Side-chain edits in a minibinder against ATP synthase F1 subunit delta

The site on ATP synthase F1 subunit delta from Anthocerotibacteraceae poses a mixed chemical problem. Its helices expose aliphatic and aromatic side chains among arginines, lysines and other polar groups, so a binder has to cover nonpolar surface without leaving nearby charges buried and unpaired. All structures and binding effects described here are computational predictions, and none is an experimental measurement.

Target sequence: MQDSKLAQRVAQRYAEALIDLGRQENSLDRFGADLDLVEAVLTRNRSFRDLLASPVIKILPKKAVLQQAFGADLHPFTMNFINLLVDRRRSMFLVEVCQAFRRLLLDLKKTALAEVTSAVALTPAQEAQLKARLIILTKSTDIQLQTRIDPELLGGLVVKFGDQIIDVSLRGQLRRLALQLSLAT

Starting minibinder, 66 residues: LKLLLQPDSFDEFLRQNPHVYNMIMNGEGDDDEEEGEYSPETLAFAEEHASPFLRVDAELDAEEAQ

The predicted pose of the binder on its target:
């Protein structure tokens, strides 16, 4: 049903245009927060996504659902963009647009995204230490950590950055990163 | 909005908003969805602030027509 190449191409085009609007209106951070909220809702509610993807549901009901769900919480331009997608019968791509916008915004801010899986929750100190080391390794201005808990991991960390996966304990990984940075000089 | 942040809460959201639920289930009113036109409010927004969206729509429509 869903062609992931098509969805990503469509989403990229809309996300690029939305970046341009955010720059023009000096509202990039607000649009980012808005689309993160939309993505959070849609990824948690398959029936909502199915409604937006349905070819038999008319435009007016789709807009009414979106207005009721998000209308009080989103910037008006974000809401207008969503309505534009519905008018063009492209609302099935909304999640992909949110994801593409986040990637473009992080790239614009030179912020790297790292997904961290651990057996137990990291303390704030552990998160700060990991973030500092990843900034050095990636030569980024900042790192955004997306953390999750996987009790089956047994111990240590799995860090996914781009296409690279690093499966080590936090202590071992910090020593390895420090060694790698020492050698790169 | 807080309700929808809970997993699988959309059905309850519709129960709490029966006017929206009824629009979905009854296919209410004539609308222009068959033509795929912009609503007047959306067109005004795009023309005033966001003409790049209109260009994207036109380019994608052309690709779909092939």
């Amino acid at each position: 049903m869903q062609d992931s190449k098509l969805a990503q191409r469509v989403a990229q085009r809309y996300a690029e245009a939305l970046i341009d609007l955010g720059r023009q209106e000096n509202s990039l951070d607000r649009f980012g927060a808005d689309l993160d909220l939309v993505e959070a809702v849609l990824t948690r509610n398959r029936s909502f996504r199915d409604l937006l993807a349905s070819p038999v549901i008319k435009i007016l009901p789709k807009k009414a659902v979106l207005q009721q769900a998000f209308g009080a919480d989103l910037h008006p331009f974000t809401m207008n963009f969503i309505n534009l997608l519905v008018d063009r019968r492209r609302s099935m791509f909304l999640v992909e647009v949110c994801q593409a916008f986040r990637r473009l915004l992080l790239d614009l801010k030179k912020t790297a995204l790292a997904e961290v899986t651990s057996a137990v929750a990291l303390t704030p100190a552990q998160e700060a230490q990991l973030k500092a080391r990843l900034i050095i390794l990636t030569k980024s201005t900042d790192i955004q950590l997306q953390t999750r808990i996987d009790p089956e991991l047994l111990g240590g960390l799995v860090v996914k950055f781009g296409d690279q996966i690093i499966d080590v304990s936090l202590r071992g990984q910090l020593r390895r990163l420090a060694l790698q940075l020492s050698l790169a000089t | 909005l807080k309700l929808l942040l809970q997993p699988d809460s959309f059905d309850e959201f519709l129960r709490q908003n029966p006017h929206v639920y009824n629009m979905i289930m009854n296919g209410e009113g004539d609308d222009d969805e068959e033509e795929g036109e912009y609503s007047p409010e959306t067109l005004a927004f795009a023309e005033e602030h966001a003409s790049p969206f209109l260009r994207v729509d036109a380019e994608l429509d052309a690709e779909e027509a092939q």

The binder has four helices joined by loops. Each design makes one edit to the binder and is compared with the current lead, which is initially the starting sequence.

Design 1. V56D changes a valine in the binder's fourth helix that rests against target Arg13 and Tyr14. The edit is predicted to be deleterious and is dropped. The variant cannot be placed reliably on the target, so its contacts are unknown. Although an arginine is nearby, a carboxylate is probably a poor replacement for a nonpolar group beside the tyrosine ring, and aspartate also tends to weaken helices.

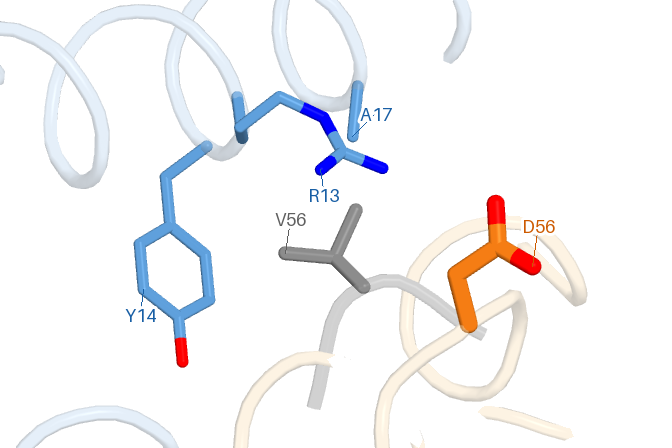
V56D near target Arg13, Tyr14 and Ala17, with the variant laid onto the earlier pose; in all close-ups the old side chain is gray, the new one orange and the target's residues blue. These views use one predicted model apiece and draw its polar contacts as dashes; the description keeps to bonds found in a majority of the models.

Design 2. F10T replaces a phenylalanine in the binder's first helix that contacts target Asn45, Ser47, Phe48, Leu51 and Val65, with a backbone hydrogen bond to Asn45. The prediction is neutral, and Phe10 stays. Threonine no longer reaches Leu51 or Val65, but adds hydrogen bonds to Asn45 and the Phe48 backbone, while binder Leu4 gains contact with Phe48. These gains may offset the loss of the ring.

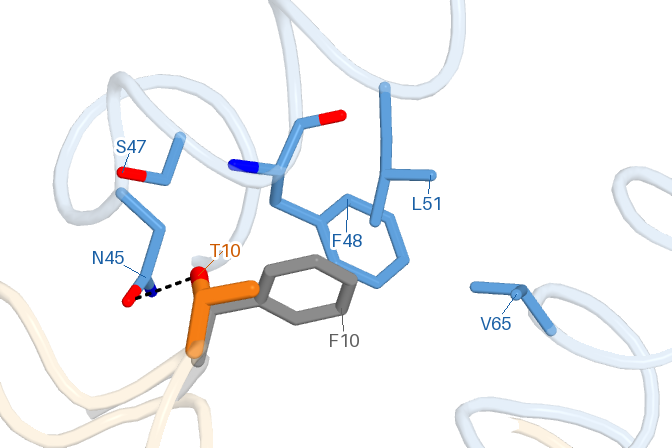
F10T among target Asn45, Ser47, Phe48, Leu51 and Val65.

Design 3. L5I alters a leucine in the binder's N-terminal loop that lies against target Leu37 and Val41. The calculation shows no clear preference, so leucine is retained. Isoleucine gives up both nonpolar contacts and makes a backbone hydrogen bond to target Arg44, suggesting that the exact fit of this side chain matters little.

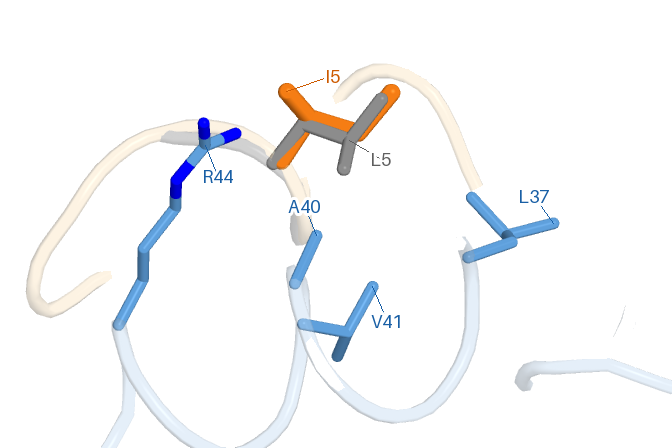
L5I with target Leu37, Ala40, Val41 and Arg44.

Design 4. D57E lengthens an aspartate in the binder's fourth helix that hydrogen-bonds to target Tyr14, leans on Tyr14 and Arg88, and forms a salt bridge with Arg90. This design comes out behind in the prediction and is set aside. Glutamate keeps those interactions and adds a salt bridge to Arg88, but binder Ala50 loses target Leu21. The extra methylene may nudge the helix out of its preferred position, at a cost the new ion pair does not repay.

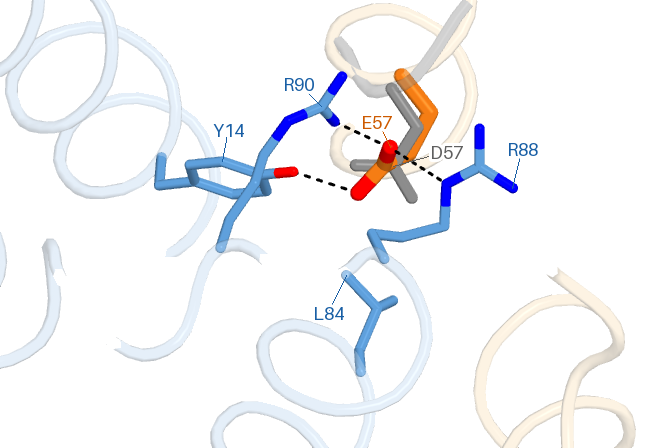
D57E with target Tyr14, Leu84, Arg88 and Arg90.

Design 5. E33D shortens a glutamate in the binder's acidic central loop that only grazes target Ile59. The edit is predicted to be neutral and is not kept. Aspartate makes an equally marginal contact with target Arg89, so neither acid appears to contribute much.

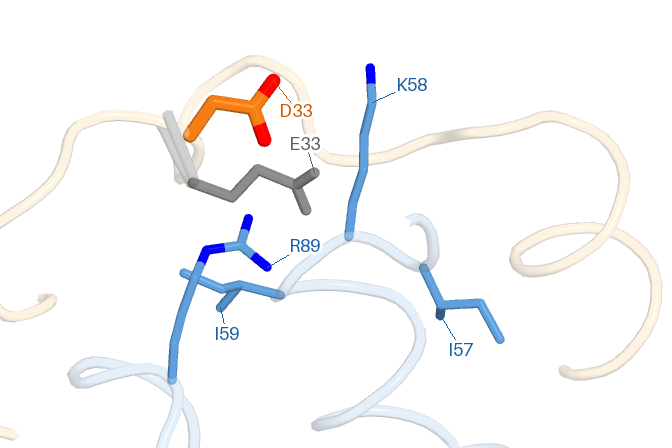
E33D near target Ile57, Lys58, Ile59 and Arg89.

Design 6. F45W enlarges an aromatic residue in the binder's third helix that sits against target Leu21, Phe77 and Asn80. The calculation strongly favors it, and the design becomes the current lead. Tryptophan keeps those partners and also reaches target Phe81, while binder Phe53 gains contact with Tyr14. The larger indole probably fills this hydrophobic patch more completely than a phenyl ring can.

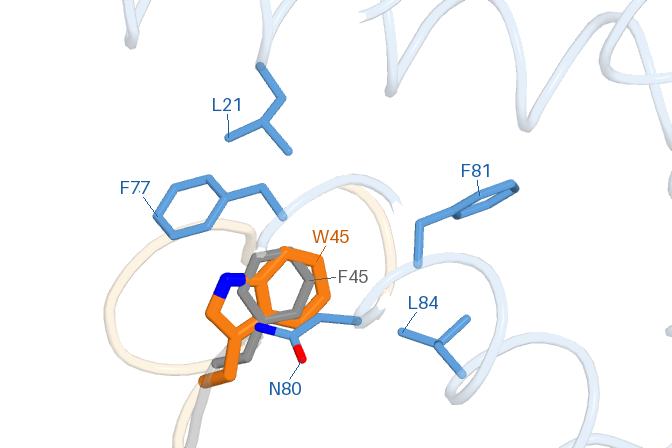
F45W with target Leu21, Phe77, Asn80, Phe81 and Leu84.

Design 7. D30E extends an aspartate in the binder's central loop that has no persistent contact with the target. The prediction is essentially unchanged, and Asp30 remains. Glutamate finds no lasting partner either, consistent with a position facing solvent.

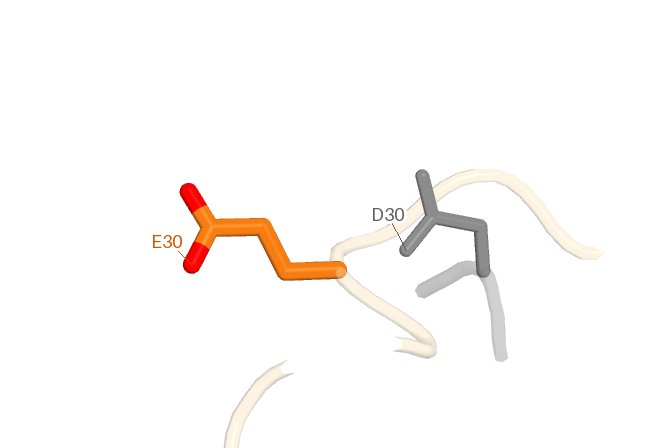
D30E, with the old binder laid onto the new pose and no target residue close enough to draw.

Design 8. F13V removes a ring in the binder's first helix that lies against target Gln68 and Ala69. The design is markedly inferior by the score, so Phe13 is kept. Valine makes no consistent target contact. Binder Asp11 gains a hydrogen bond to target Ser47, but the binder loses the Ser9 side-chain hydrogen bond to Asn45, the Val20 contact with Gln68 and the Glu63 salt bridge to Arg9. Valine seems too short to span the gap, and the ring may also help seat the neighboring binder residues.

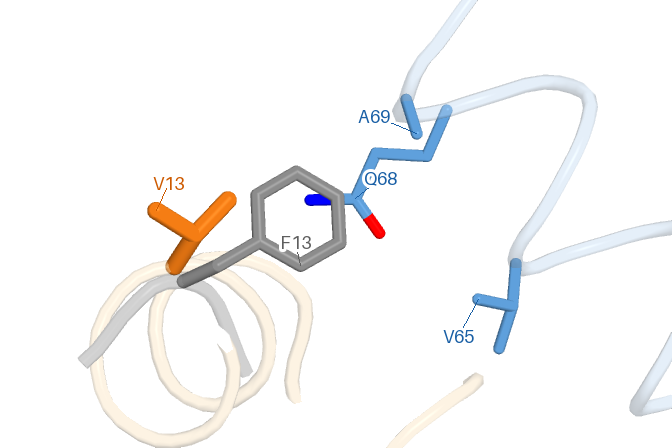
F13V opposite target Val65, Gln68 and Ala69.

Design 9. P52Q replaces a proline at the start of the binder's fourth helix that just brushes target Ala17. The edit is predicted to be beneficial and joins Trp45 in the current lead. Glutamine makes fuller contact with Ala17, although binder Phe53 no longer touches Tyr14. The longer side chain may cover the target helix better, and removing proline may also relax a backbone constraint.

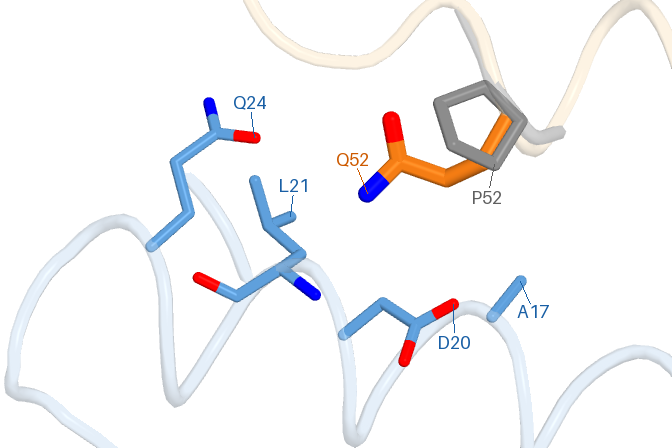
P52Q with target Ala17, Asp20, Leu21 and Gln24.

Design 10. Y38D puts an acid in place of a binder loop tyrosine that rests on target Leu84 and Arg88. The variant falls far behind in the prediction and is discarded. Aspartate forms a salt bridge with Arg88, but leaves Leu84 and sits close to the like charge of target Asp87. Binder Ser39 and Gln52 gain contacts, whereas Gly36 loses its hydrogen bond to target Arg88, Phe53 loses Leu21, and Asp57 no longer leans on Tyr14. Lost packing and charge repulsion together probably outweigh the ion pair.

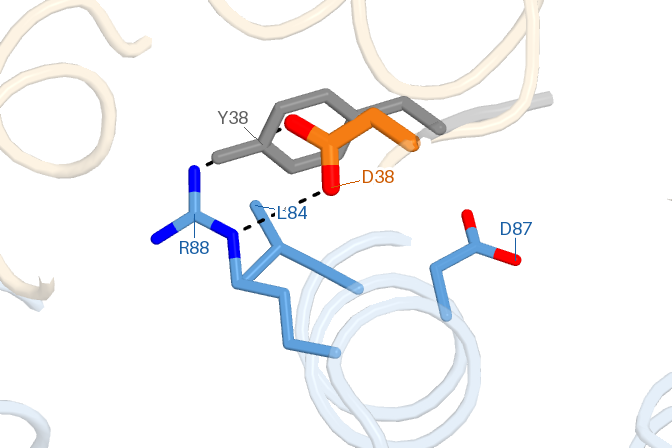
Y38D with target Leu84, Asp87 and Arg88.

Design 11. E28D shortens a binder loop glutamate that skims target Lys58, Leu60 and Pro61. The calculation neither favors nor disfavors it, and the current lead stands. Aspartate has no sustained target contact, which suggests that the original glancing contacts are worth little.

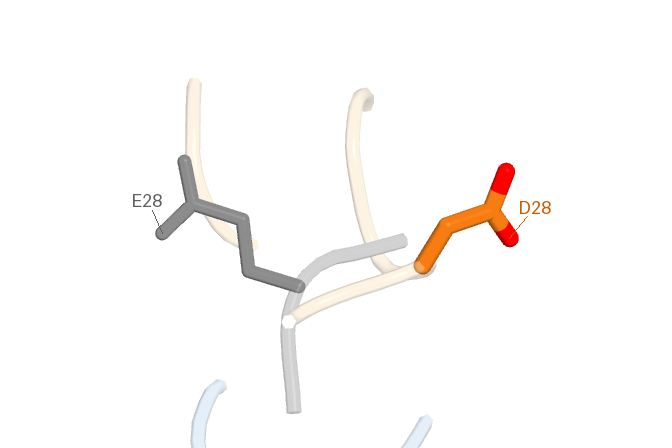
E28D, with no target residue near enough to be shown.

Design 12. E28F places an aromatic ring at the same binder position, where glutamate lies at the fringe of target Lys58, Leu60 and Pro61. The result is level with the current lead by the score, so Glu28 stays. Phenylalanine settles against target Val56, but a nonpolar contact made from a presumably mobile loop may be too peripheral to help.

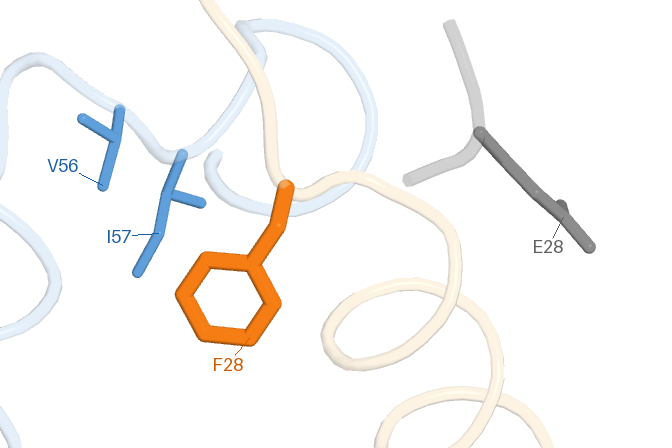
E28F near target Val56 and Ile57, with the old binder laid onto the new pose.

Design 13. L4F enlarges a leucine in the binder's N-terminal loop that contacts target Val41 and Ala69 and hydrogen-bonds to Asn45 through its backbone. The calculation disfavors the edit, and Leu4 is retained. Phenylalanine keeps these interactions and adds target Phe48. However, binder Phe13 shifts from Ala69 to Val65, Leu5 loses Leu37, and Asn17 no longer lies against Gln68. The ring probably crowds a region that is already well filled.

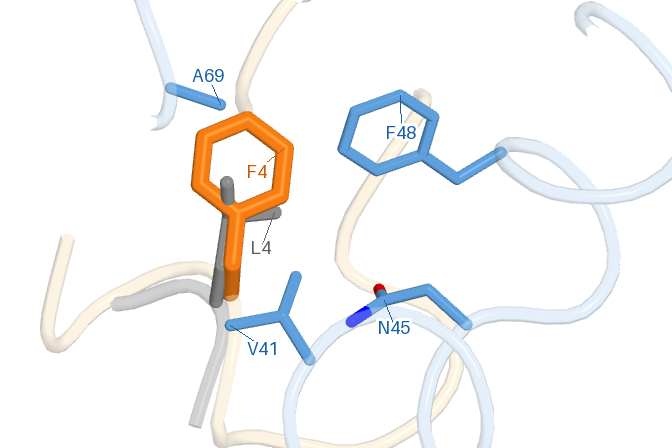
L4F among target Val41, Asn45, Phe48 and Ala69.

Design 14. E63L removes a charge near the binder's C terminus, where glutamate forms a salt bridge with target Arg13 in the current lead. No net effect is predicted, and the edit is not adopted. Leucine makes only slight contact with target Arg9, but binder Glu59 takes over the bridge to Arg13 and Phe53 regains Tyr14. The neighboring acid appears able to compensate.

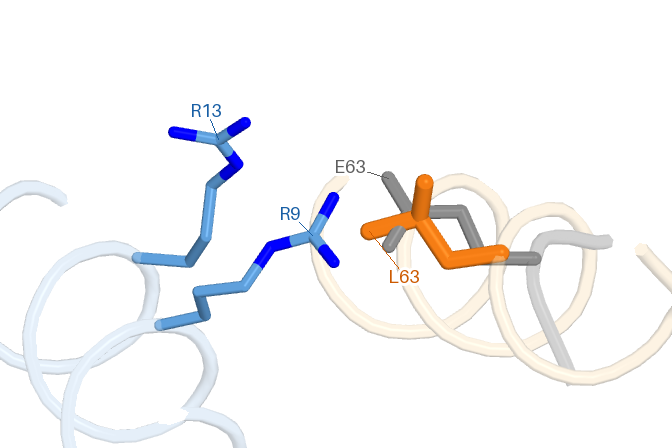
E63L beside target Arg9 and Arg13.

Design 15. G27W adds a bulky side chain to a binder loop glycine that lies at the edge of contact with target Lys58. The design comes out about even in the prediction, so glycine remains. Tryptophan also only grazes Lys58. Elsewhere, binder Asp31 meets target Lys58 and Leu60, Glu59 pairs with Arg13, and Asp57 stops leaning on Tyr14. The indole apparently finds no pocket to fill.

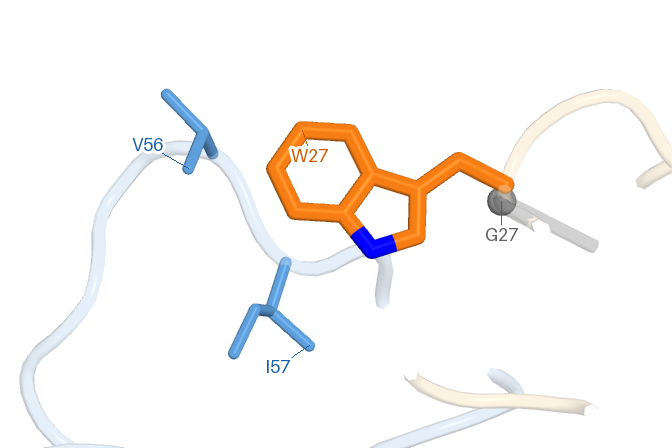
G27W near target Val56 and Ile57.

Design 16. D32S changes a binder loop aspartate that contacts target Lys58, hydrogen-bonds to the Ile59 backbone and forms a salt bridge with Arg89. The edit is predicted to be neutral and is not carried forward. Serine retains only a faint contact with Ile59. The contacts do not explain why the loss costs so little, although exposed polar interactions often gain little over hydration.

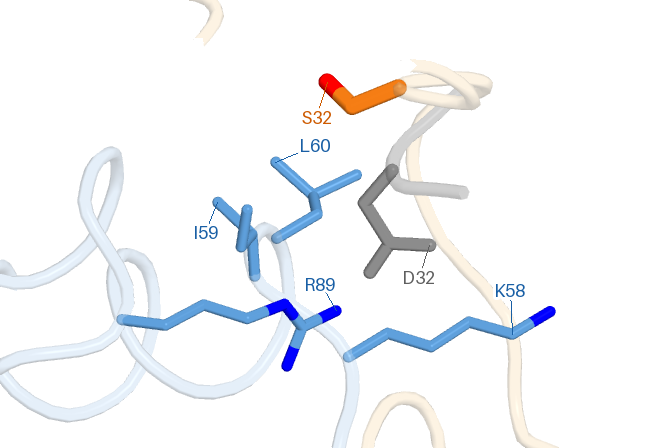
D32S with target Lys58, Ile59, Leu60 and Arg89.

Design 17. W45F restores phenylalanine in the binder's third helix, where tryptophan contacts target Leu21, Phe77, Asn80 and Phe81. The reversion is inferior by the score, and Trp45 stays. The smaller ring loses Phe81, and a new hydrogen bond from binder Ser39 to target Asp87 evidently does not compensate. This agrees with design 6 and indicates that the preference for tryptophan persists with Gln52 present.

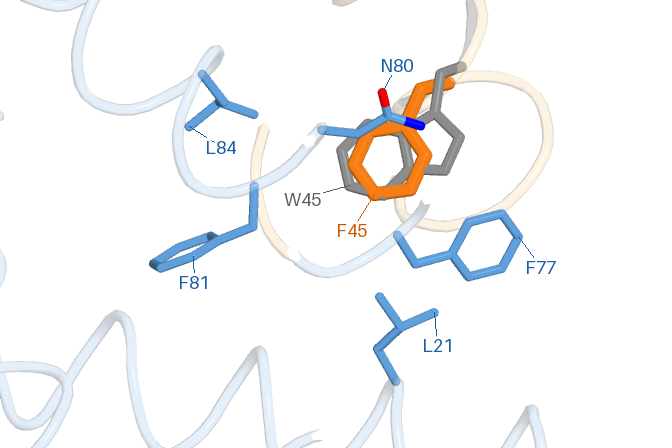
W45F with target Leu21, Phe77, Asn80, Phe81 and Leu84.

Design 18. L5E introduces a charge at binder Leu5, which in the current lead contacts target Leu37 and Val41 and makes a backbone hydrogen bond to Arg44. The calculation is indifferent to the change, and leucine is kept. Glutamate preserves the Leu37 contact and the hydrogen bond but loses Val41, and binder Asp57 no longer rests against Tyr14. As with isoleucine, the tolerance suggests a partly exposed position whose backbone bond can form with varied side chains.

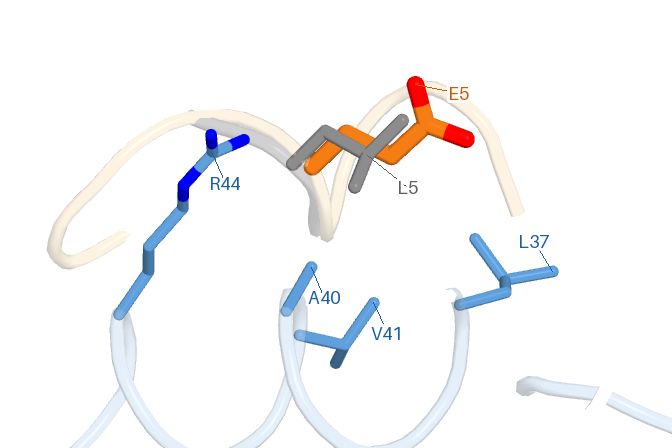
L5E with target Leu37, Ala40, Val41 and Arg44.

The best design overall is design 9, which carries F45W and P52Q. It is far superior to the starting binder by the score, and its interface is predicted with confidence.

Final sequence: LKLLLQPDSFDEFLRQNPHVYNMIMNGEGDDDEEEGEYSPETLAWAEEHASQFLRVDAELDAEEAQ

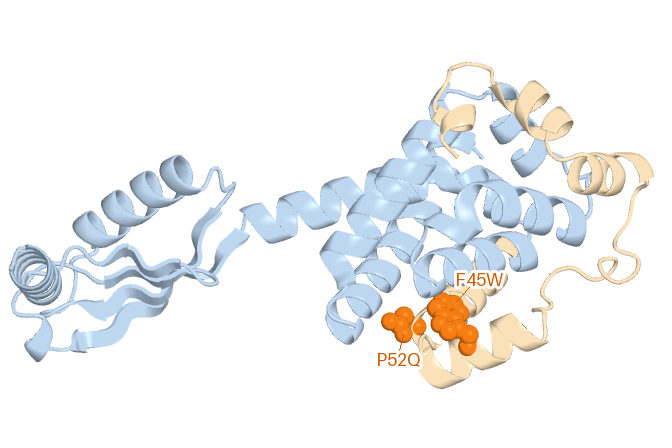
The whole final complex, with the target in pale blue, the binder in pale orange and the side chains that differ from the start as orange spheres.

For this target, the predictions favor well-fitted nonpolar contacts on two helical surfaces. On one, binder position 45 does best with tryptophan, which spans target Leu21, Phe77, Asn80 and Phe81. Nearby, Tyr38 covers target Leu84 and Arg88, Val56 lies against Arg13 and Tyr14, and glutamine is preferred to proline at position 52, opposite Ala17. Binder Phe53 also contacts this surface extensively, although it is not varied here. On the other surface, the calculation prefers the reach of phenylalanine at binder position 13, against target Gln68 and Ala69, and the more modest bulk of leucine at position 4, against Val41 and Ala69.

Binder acids pair with target Arg88 and Arg90 in the model, with aspartate favored over glutamate at position 57, but an added salt bridge does not by itself improve the prediction. The changes to avoid are aspartate at binder position 38 or 56, a small side chain at 13, a ring at 4 and a longer acid at 57. Binder positions 5, 10 and 63 and the central loop positions 27, 28, 30, 32 and 33 accept the edits tried with little predicted gain or loss.